Fitting a minibinder to an Fe-S metabolism protein

How does a small helical protein grip a surface that is both oily and charged? Our target, an Fe-S metabolism associated domain-containing protein from Alteromonadaceae, offers tryptophan, leucine and methionine beside basic side chains and loop backbone. Covering nonpolar surface is favorable, but polar groups that give up water need new partners. Every structure and binding effect here is a computational prediction, not a measurement.

The target sequence: MGDIFQPGPVALSVQQARGWDNQLRALMLAGKQLPILPESQRTTEYEVQGCESQVWLQVTTAQQQIALRAFSPSKIVRGLLALICEALAGKTAEQIRAFDLQRYLAEINLERHLSQSRNNGLHQVMQAILNQI

The starting binder, 67 residues long: NNEDEDEIIEIFKKLIKIVLEMMKRAAGDSELREKLEQIMINLFDIADQYFDDNDDFDVFEYVRKLR

Predicted complex (target, then binder):
């Protein structure tokens, strides 16, 4: 018996889409839920290295829980960032270090519907988060 | 309106149409269909990265009309 995953509302909307094209559309729509890093703060300090599309990511910690704000000009990437923000928001550093990105993507049926570039970018985003906790 | 961008979008539409036709003809070959899906996913990725939301091109609407 495999693990039971209980996705939040953003992940659920992506998981429920049928077919690769509908899932990418659901992902782009999910990007509207992304906690936005304001344009005035999109500086080199927050830029994630190694992503084919530009990504800015701000990690803050309050009461031992993280909060994430991010942005990308790519609608697909904003959707992916929204998924990550939902999965990790409010978690402790220990919980984030235990987070298995590839398992998460497989559980919401998204892993096989991402390009190699987007998969690589997500790993870079996760490394950037891990380096700041 | 950039003439070069419009020409690129028209060529891109032709490419999408070709790949969709290949997918239709590959209906009985699941391995080929999966590879063609990966190609389409990459094409959607390119459209998202390089084409403005405010352009008259919406790759989802274009594919919907062809299917």
């Amino acid at each position: 018996m495999g693990d039971i995953f209980q996705p939040g509302p953003v992940a659920l909307s992506v998981q429920q889409a049928r077919g690769w094209d509908n899932q990418l559309r659901a992902l782009m729509l999910a990007g509207k839920q992304l906690p936005i890093l304001p344009e005035s703060q999109r500086t080199t300090e927050y830029e994630v290295q190694g992503c084919e599309s530009q990504v800015w990511l701000q990690v803050t910690t309050a009461q031992q829980q993280i909060a994430l704000r991010a942005f990308s000009p790519s609608k697909i990437v904003r959707g992916l960032l929204a998924l990550i923000c939902e999965a990790l928001a409010g978690k402790t550093a220990e919980q984030i270090r235990a987070f298995d990105l590839q398992r998460y993507l497989a559980e919401i049926n998204l892993e096989r519907h991402l390009s190699q570039s987007r998969n690589n970018g997500l790993h870079q985003v996760m490394q950037a988060i891990l380096n700041q906790i | 309106n950039n003439e070069d961008e419009d020409e690129i979008i028209e060529i891109f539409k032709k490419l999408i149409k070709i790949v969709l036709e290949m997918m239709k003809r590959a209906a009985g070959d699941s391995e080929l269909r999966e590879k063609l899906e990966q190609i389409m996913i990459n094409l959607f990725d390119i459209a998202d990265q390089y084409f403005d939301d405010n352009d008259d091109f919406d790759v989802f609407e274009y594919v919907r009309k062809l299917r």

Each candidate mutates the binder and is compared with the parent sequence, meaning the best design so far.

Asn42, on the binder's second helix, only grazes target Ser115. Where does Asn42 to Tyr stand relative to the parent sequence? Result: behind it in predicted binding. The tyrosine finds no lasting partner, so its ring seems to add bulk without useful contact.

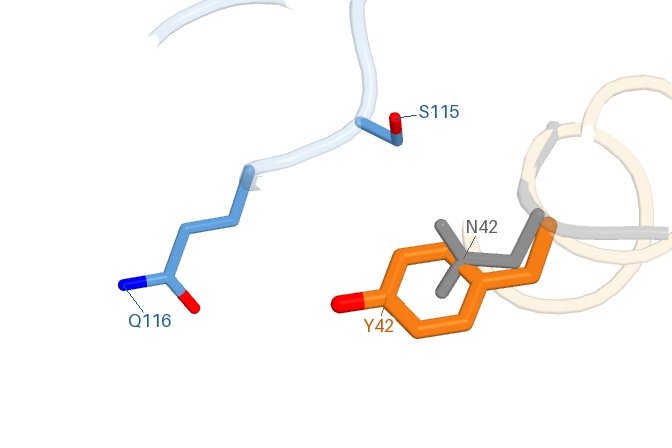
Asn42 to Tyr near target Ser115 and Gln116, with the old side chain gray, the new one orange and target residues blue. Throughout, dashed lines are the polar contacts of just the one model drawn; a bond that most other predictions lack is treated as absent in the text.

Asp48, on the same helix, hydrogen-bonds to target Ser74 and the backbone of Lys75 and Ile76. Does Asp48 to Met gain or lose affinity? Result: neither; predicted affinity is about conserved. Methionine packs against target Met28, Lys75 and Ile76, and the binder shifts, forming hydrogen bonds elsewhere that may offset those lost. The parent stays.

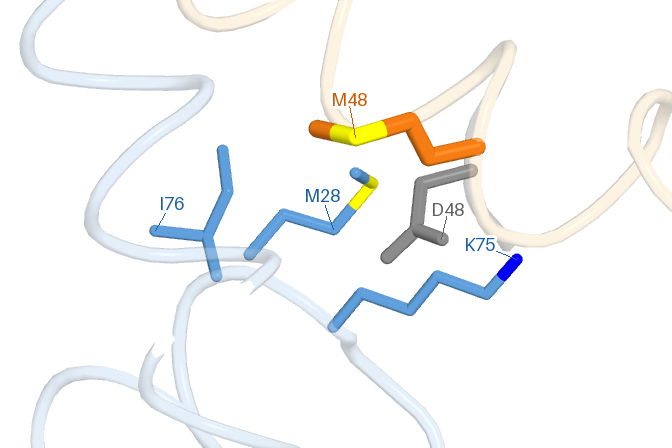
Asp48 to Met beside target Met28, Lys75 and Ile76, with the old binder laid onto the new pose.

The binder's last residue, Arg67, forms a salt bridge with target Asp21. Which way does Arg67 to Phe move binding? Result: downward, by prediction. Phenylalanine holds no steady contact, so a charge pair is apparently surrendered for nothing.

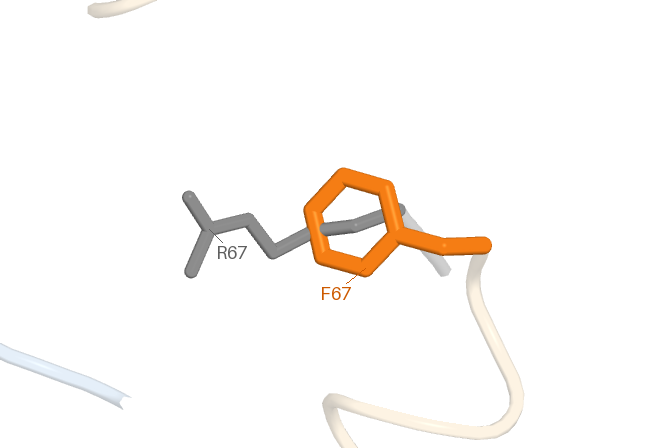
Arg67 to Phe, with the old binder laid onto the new pose and no target residue close enough to draw.

In helix 2, Phe44 rests on target Trp20 and Leu24, Asp45 bonds to target Ser115 and Arg118, and Asp48 holds the target's Ser74 to Ile76 stretch. Do Phe44 to Tyr, Asp45 to Ser and Asp48 to Glu together strengthen or weaken binding? Result: they are predicted to weaken it greatly. No reliable bound arrangement emerges. Disturbing both aspartates may be costly, but no single mutation can be blamed.

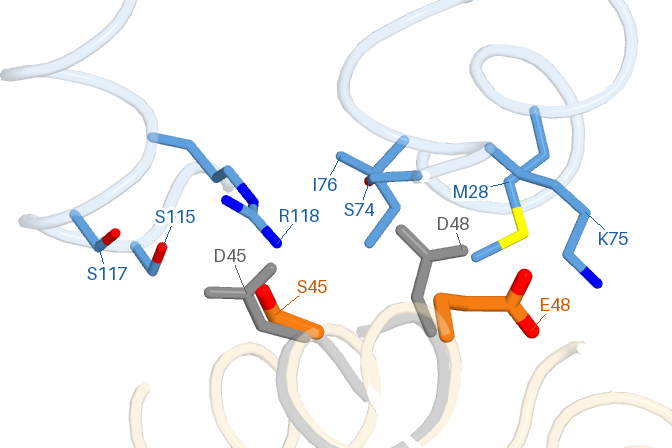
Asp48 to Glu and Asp45 to Ser, laid onto the earlier pose, near target Ser74, Lys75, Ile76, Ser115 and Arg118.

Glu37, in helix 2, leans on target Trp20 and pairs with target Arg112. Does Glu37 to Trp damage the interface? Result: yes, predicted binding suffers badly. The binder has no convincing placement, perhaps because so large a ring cannot fit beside the target's own tryptophan.

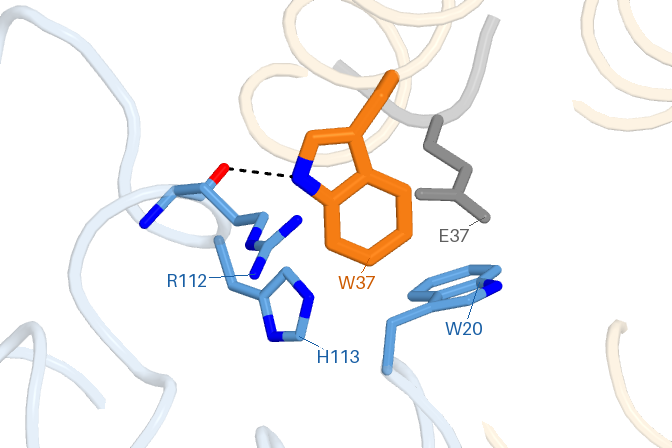
Glu37 to Trp beside target Trp20, Arg112 and His113.

Between binder Glu37 and Phe44, which both touch target Trp20, Ile41 packs against that ring and target His113, Leu114 and Ser115. Where do Glu37 to Ala, Ile41 to Lys and Phe44 to Val leave the design? Result: far behind the parent in predicted binding. Its position on the target becomes uncertain. A charge amid nonpolar packing is a plausible cause, though the mutations are not separated.

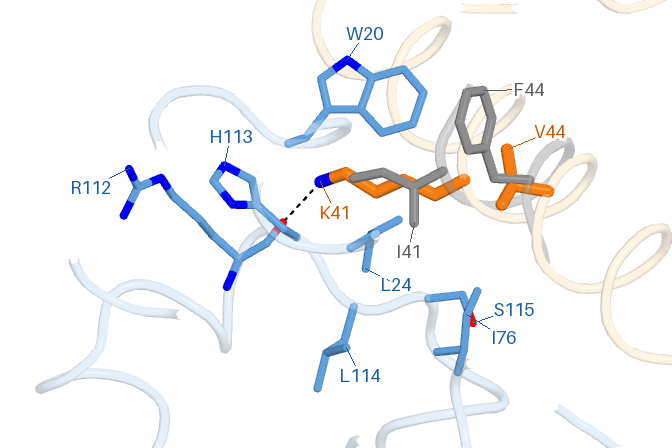
Ile41 to Lys and Phe44 to Val near target Trp20, Leu24 and Arg112 through Ser115.

Does Ile41 to Met alone, in that niche between target Trp20 and the His113 loop, gain or lose affinity? Result: it loses much of its predicted affinity, and no dependable complex appears. Methionine is also nonpolar, so the niche probably needs isoleucine's compact, branched shape as well.

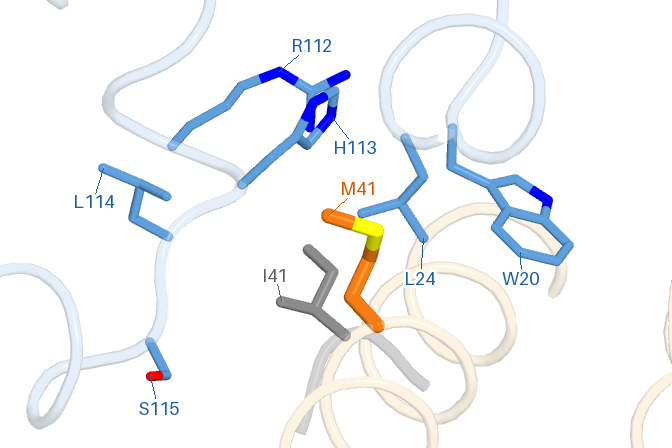
Ile41 to Met among target Trp20, Leu24, His113, Leu114 and Ser115.

Phe44 covers target Trp20 and Leu24. In which direction does Phe44 to Val alone take binding? Result: upward; predicted binding improves, and this becomes the parent sequence. Valine keeps the Leu24 contact, while binder Phe60 moves off target Arg25 and reaches Lys75 and Ile76. The smaller side chain may let the helices settle more comfortably.

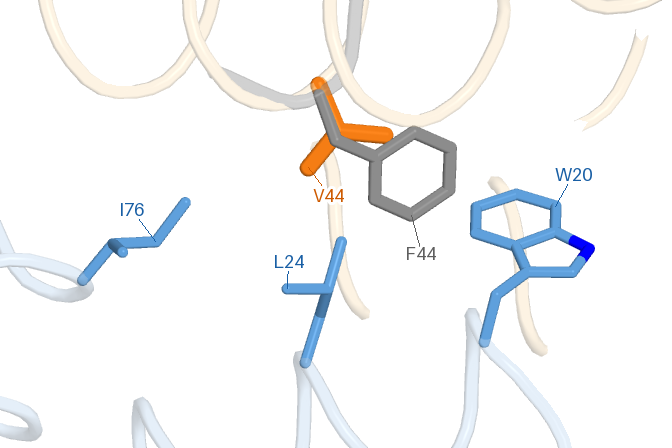
Phe44 to Val near target Trp20, Leu24 and Ile76.

Val19, in helix 1, has no steady target contact; Glu37 touches target Trp20 and Arg112; and binder Asp52, in a loop, brushes target Lys75. Do Val19 to Ile, Glu37 to Gln and Asp52 to His strengthen or weaken binding? Result: they are predicted to strengthen it, and all three are carried forward. Ile19 stays off the target, Gln37 keeps Trp20 without the salt bridge, and His52 meets target Pro73. Binder Ile41 gains target Leu24, Val44 gains Trp20, and Gln49 bonds to Arg118. Better packing may outweigh several lost salt bridges, but the credit belongs to the set.

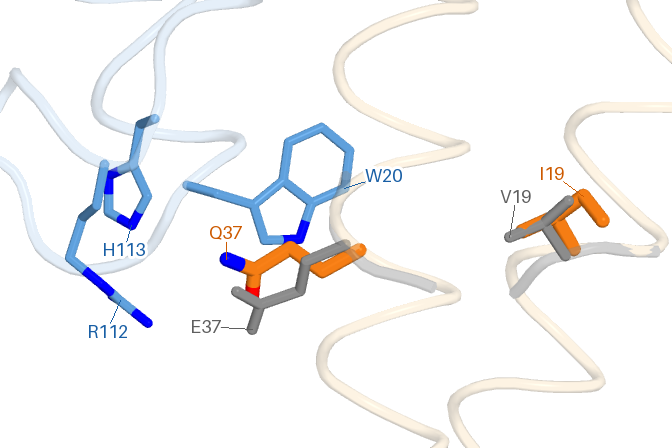
Glu37 to Gln and Val19 to Ile, with target Trp20, Arg112 and His113.

Ala47, in helix 2, makes no lasting contact with the target. Does Ala47 to Leu damage the interface? Result: no, it likely benefits binding, and it joins the parent sequence. Leucine also stays off the target, yet binder Asp48 gains target Met28 and a salt bridge with Arg118, and Gln49 bonds to target Ser53, while Phe60 leaves Lys75 and Ile76. The effect seems indirect, perhaps through packing within the binder.

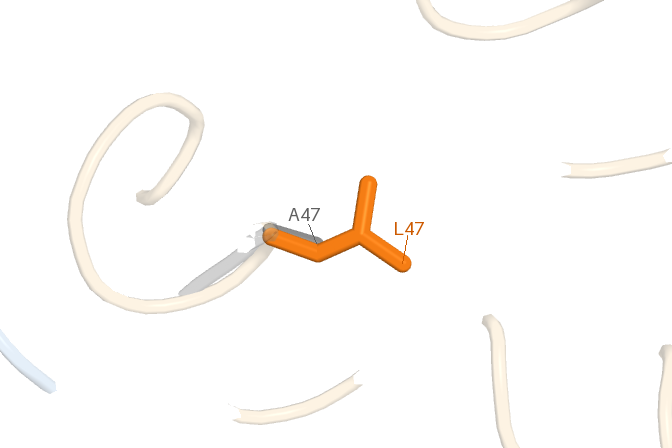
Ala47 to Leu, with no target residue close enough to draw.

Ile41 now spans target Trp20, Leu24 and the His113 loop; Gln49 bonds to target Glu52, Ser53 and Arg118; and His52 touches target Pro73. Where do Ile41 to Lys, Gln49 to Glu and His52 to Met stand? Result: far behind the parent in predicted binding. Lys41 bonds to target Arg112's backbone but leaves Trp20 and Leu24, Glu49 retains only Ser53, and Met52 reaches Met28 and Lys75. Lost nonpolar packing may matter, though the mutations cannot be judged individually.

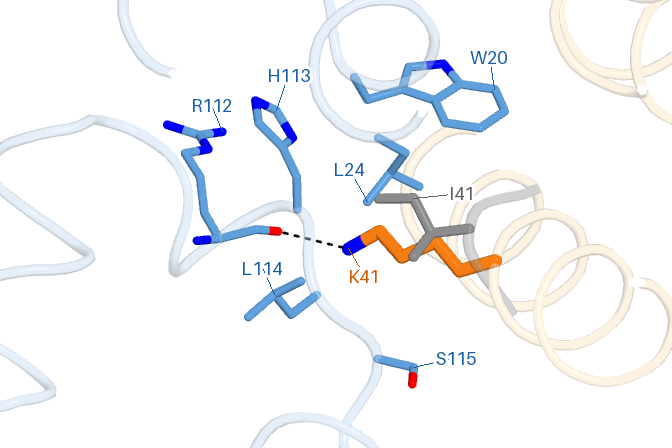
Ile41 to Lys near target Trp20, Leu24 and Arg112 through Ser115.

Phe51, in a binder loop, has no regular target partner. Does Phe51 to Glu gain or lose affinity? Result: it loses predicted affinity. Glutamate finds no partner either, while binder Val44 loses target Leu24 and Gln49 loses its bonds to target Glu52 and Ser53. The ring may have been bracing the binder internally.

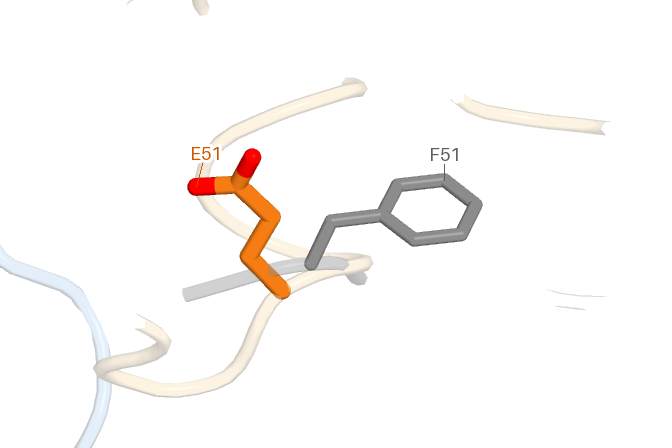
Phe51 to Glu, with no target residue near enough to show.

Val59, in helix 3, also lacks steady target contact. Which way does Val59 to Pro move binding? Result: predicted binding deteriorates. Proline just grazes target Met28, and despite new polar contacts nearby, binder Val44, Asp45 and Asp48 each lose some packing. Proline's constrained backbone may disturb the helix.

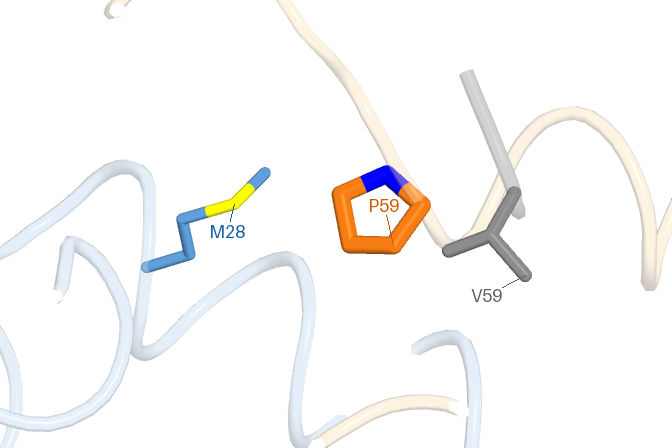
Val59 to Pro near target Met28.

In helix 2, Gln38 skims target Arg112 and Leu114, Met40 lies on target Trp20, and Asn42 grazes target Ser115. Do Gln38 to Ile, Met40 to Gln and Asn42 to Arg strengthen or weaken binding? Result: they are predicted to weaken it sharply. Ile38 has no steady contact, Gln40 still meets Trp20, and Arg42 pairs with target Glu52, but binder Val44 loses target Leu24. The new salt bridge apparently cannot repay a poorer fit, whichever mutation causes it.

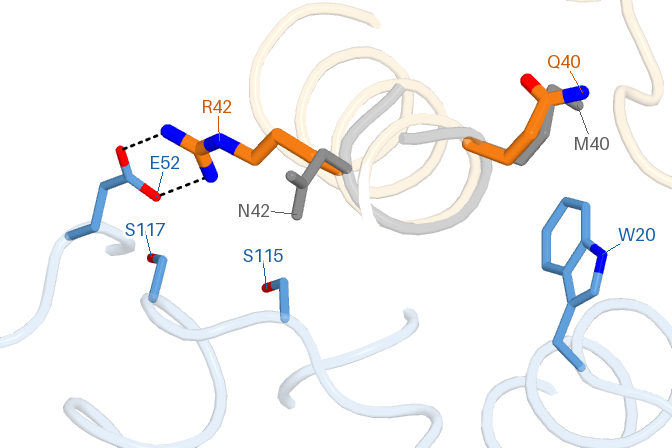
Met40 to Gln and Asn42 to Arg near target Trp20, Glu52, Ser115 and Ser117.

Along helix 2, Glu31 has no steady partner, Glu34 pairs with target Arg112, and Ile41 fills its niche by target Trp20. Do Glu31 to Ala, Glu34 to Ala and Ile41 to Lys damage the interface? Result: yes, predicted binding suffers greatly. Neither alanine engages the target, and Lys41 keeps only Trp20 and His113. The lost salt bridge and thinner packing may both contribute.

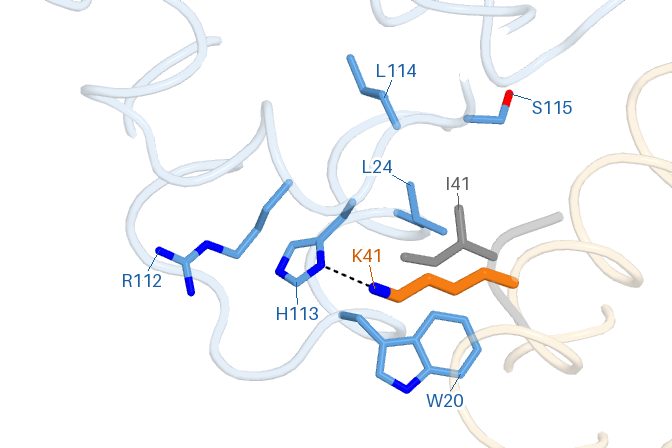
Ile41 to Lys beside target Trp20, Leu24, His113, Leu114 and Ser115.

Asp48 now combines its hydrogen bonds to target Ser74, Lys75 and Ile76 with Met28 packing and an Arg118 salt bridge. Where does Asp48 to Ile stand? Result: far behind the parent in predicted binding. Isoleucine packs on Met28, Lys75 and Ile76 but cannot supply those polar bonds. Methionine could not either, but it is more flexible and was tried in an earlier parent, where a shifted pose may have compensated.

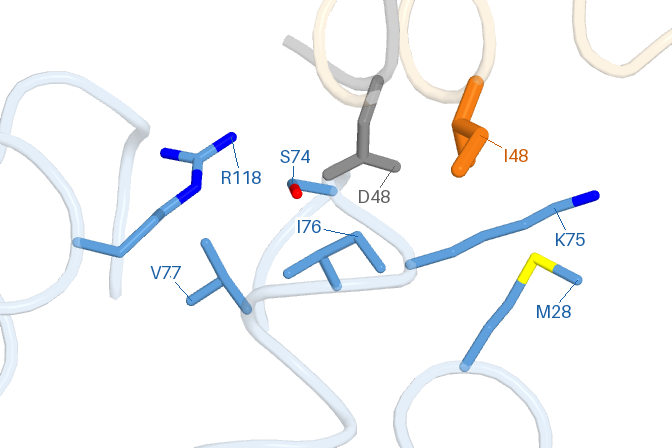
Asp48 to Ile near target Met28, Ser74, Lys75, Ile76 and Arg118.

Ile41 sits by target Trp20, Asp48 holds the target backbone, and Phe60, in helix 3, covers target Asp21, Leu24, Arg25 and Met28. Do Ile41 to Arg, Asp48 to Glu and Phe60 to Tyr gain or lose affinity? Result: predicted affinity falls steeply. No trustworthy placement remains to inspect, and with three well-connected positions altered, the cause is unresolved.

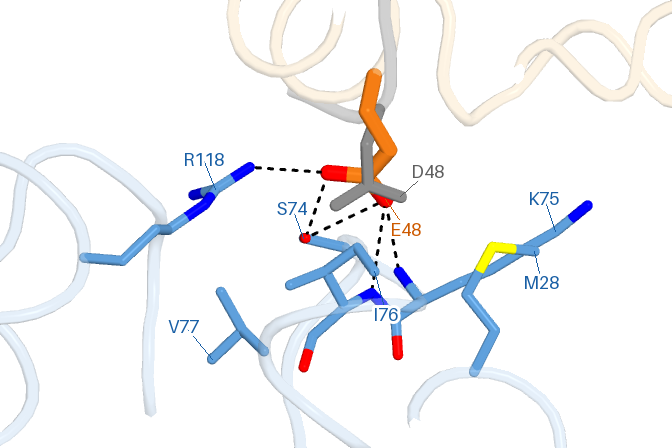
Asp48 to Glu near target Met28, Ser74, Lys75, Ile76 and Arg118.

Gln38 only brushes target Arg112 and Leu114. In which direction does Gln38 to Val take binding? Result: no clear change is predicted, and the parent stays. Valine makes no steady contact, and binder Gln49 lets go of target Ser53, suggesting that neither contact is essential.

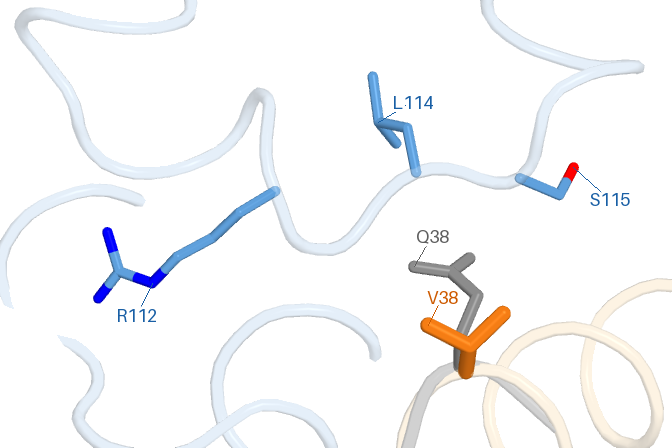
Gln38 to Val near target Arg112, Leu114 and Ser115.

Ile9, in helix 1, holds no contact with the target. Does Ile9 to Lys strengthen or weaken binding? Result: it is predicted to weaken it. Lysine stays off the target too, and binder Gln49 loses target Ser53. That loss also occurred in the neutral Gln38 to Val candidate, so the contacts do not explain this outcome.

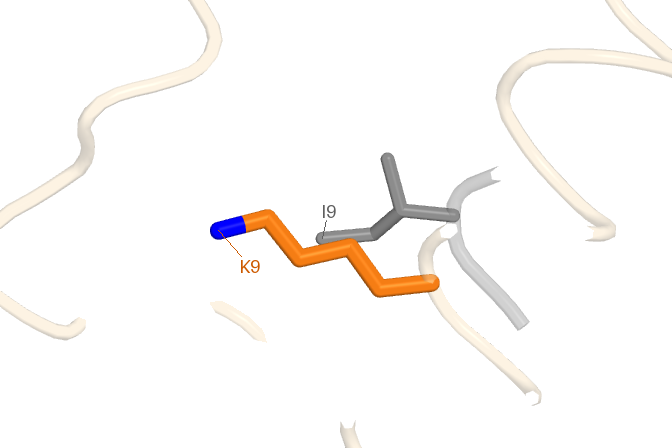
Ile9 to Lys, with no target residue close enough to draw.

The best design carries Val19 to Ile, Glu37 to Gln, Phe44 to Val, Ala47 to Leu and Asp52 to His. It is predicted to bind far better than the start, with a confidently modelled interface.

Its sequence: NNEDEDEIIEIFKKLIKIILEMMKRAAGDSELREKLQQIMINLVDILDQYFHDNDDFDVFEYVRKLR

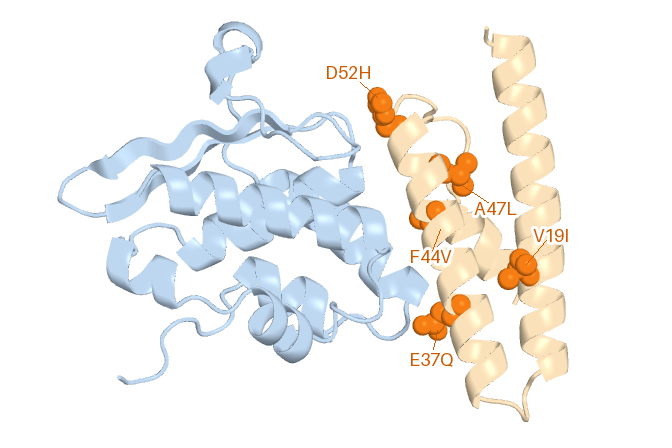
The final complex, with the target pale blue, the binder pale orange and side chains that differ from the start as orange spheres.

What, then, does this target want? The predictions favor a closely fitted nonpolar patch over its Trp20 and Leu24: isoleucine at binder position 41 and valine rather than phenylalanine at 44, flanked by Gln37, Met40, Phe60 and Val63. Beside that patch, they favor binder Asp48 bonding to target Ser74 and the Lys75 and Ile76 backbone, with Asp45 and Gln49 joining it around target Arg118. At the edges, binder Arg67 pairs with target Asp21, Glu34 with Arg112, and Asp55 with Lys75, while His52 rests on Pro73.

Behind the interface, the predictions favor nonpolar binder residues at 9, 47 and 51. They argue against bulky rings at 37 and 42, long or charged replacements at 41, isoleucine at 48 and proline at 59. Binder position 38 appears more forgiving.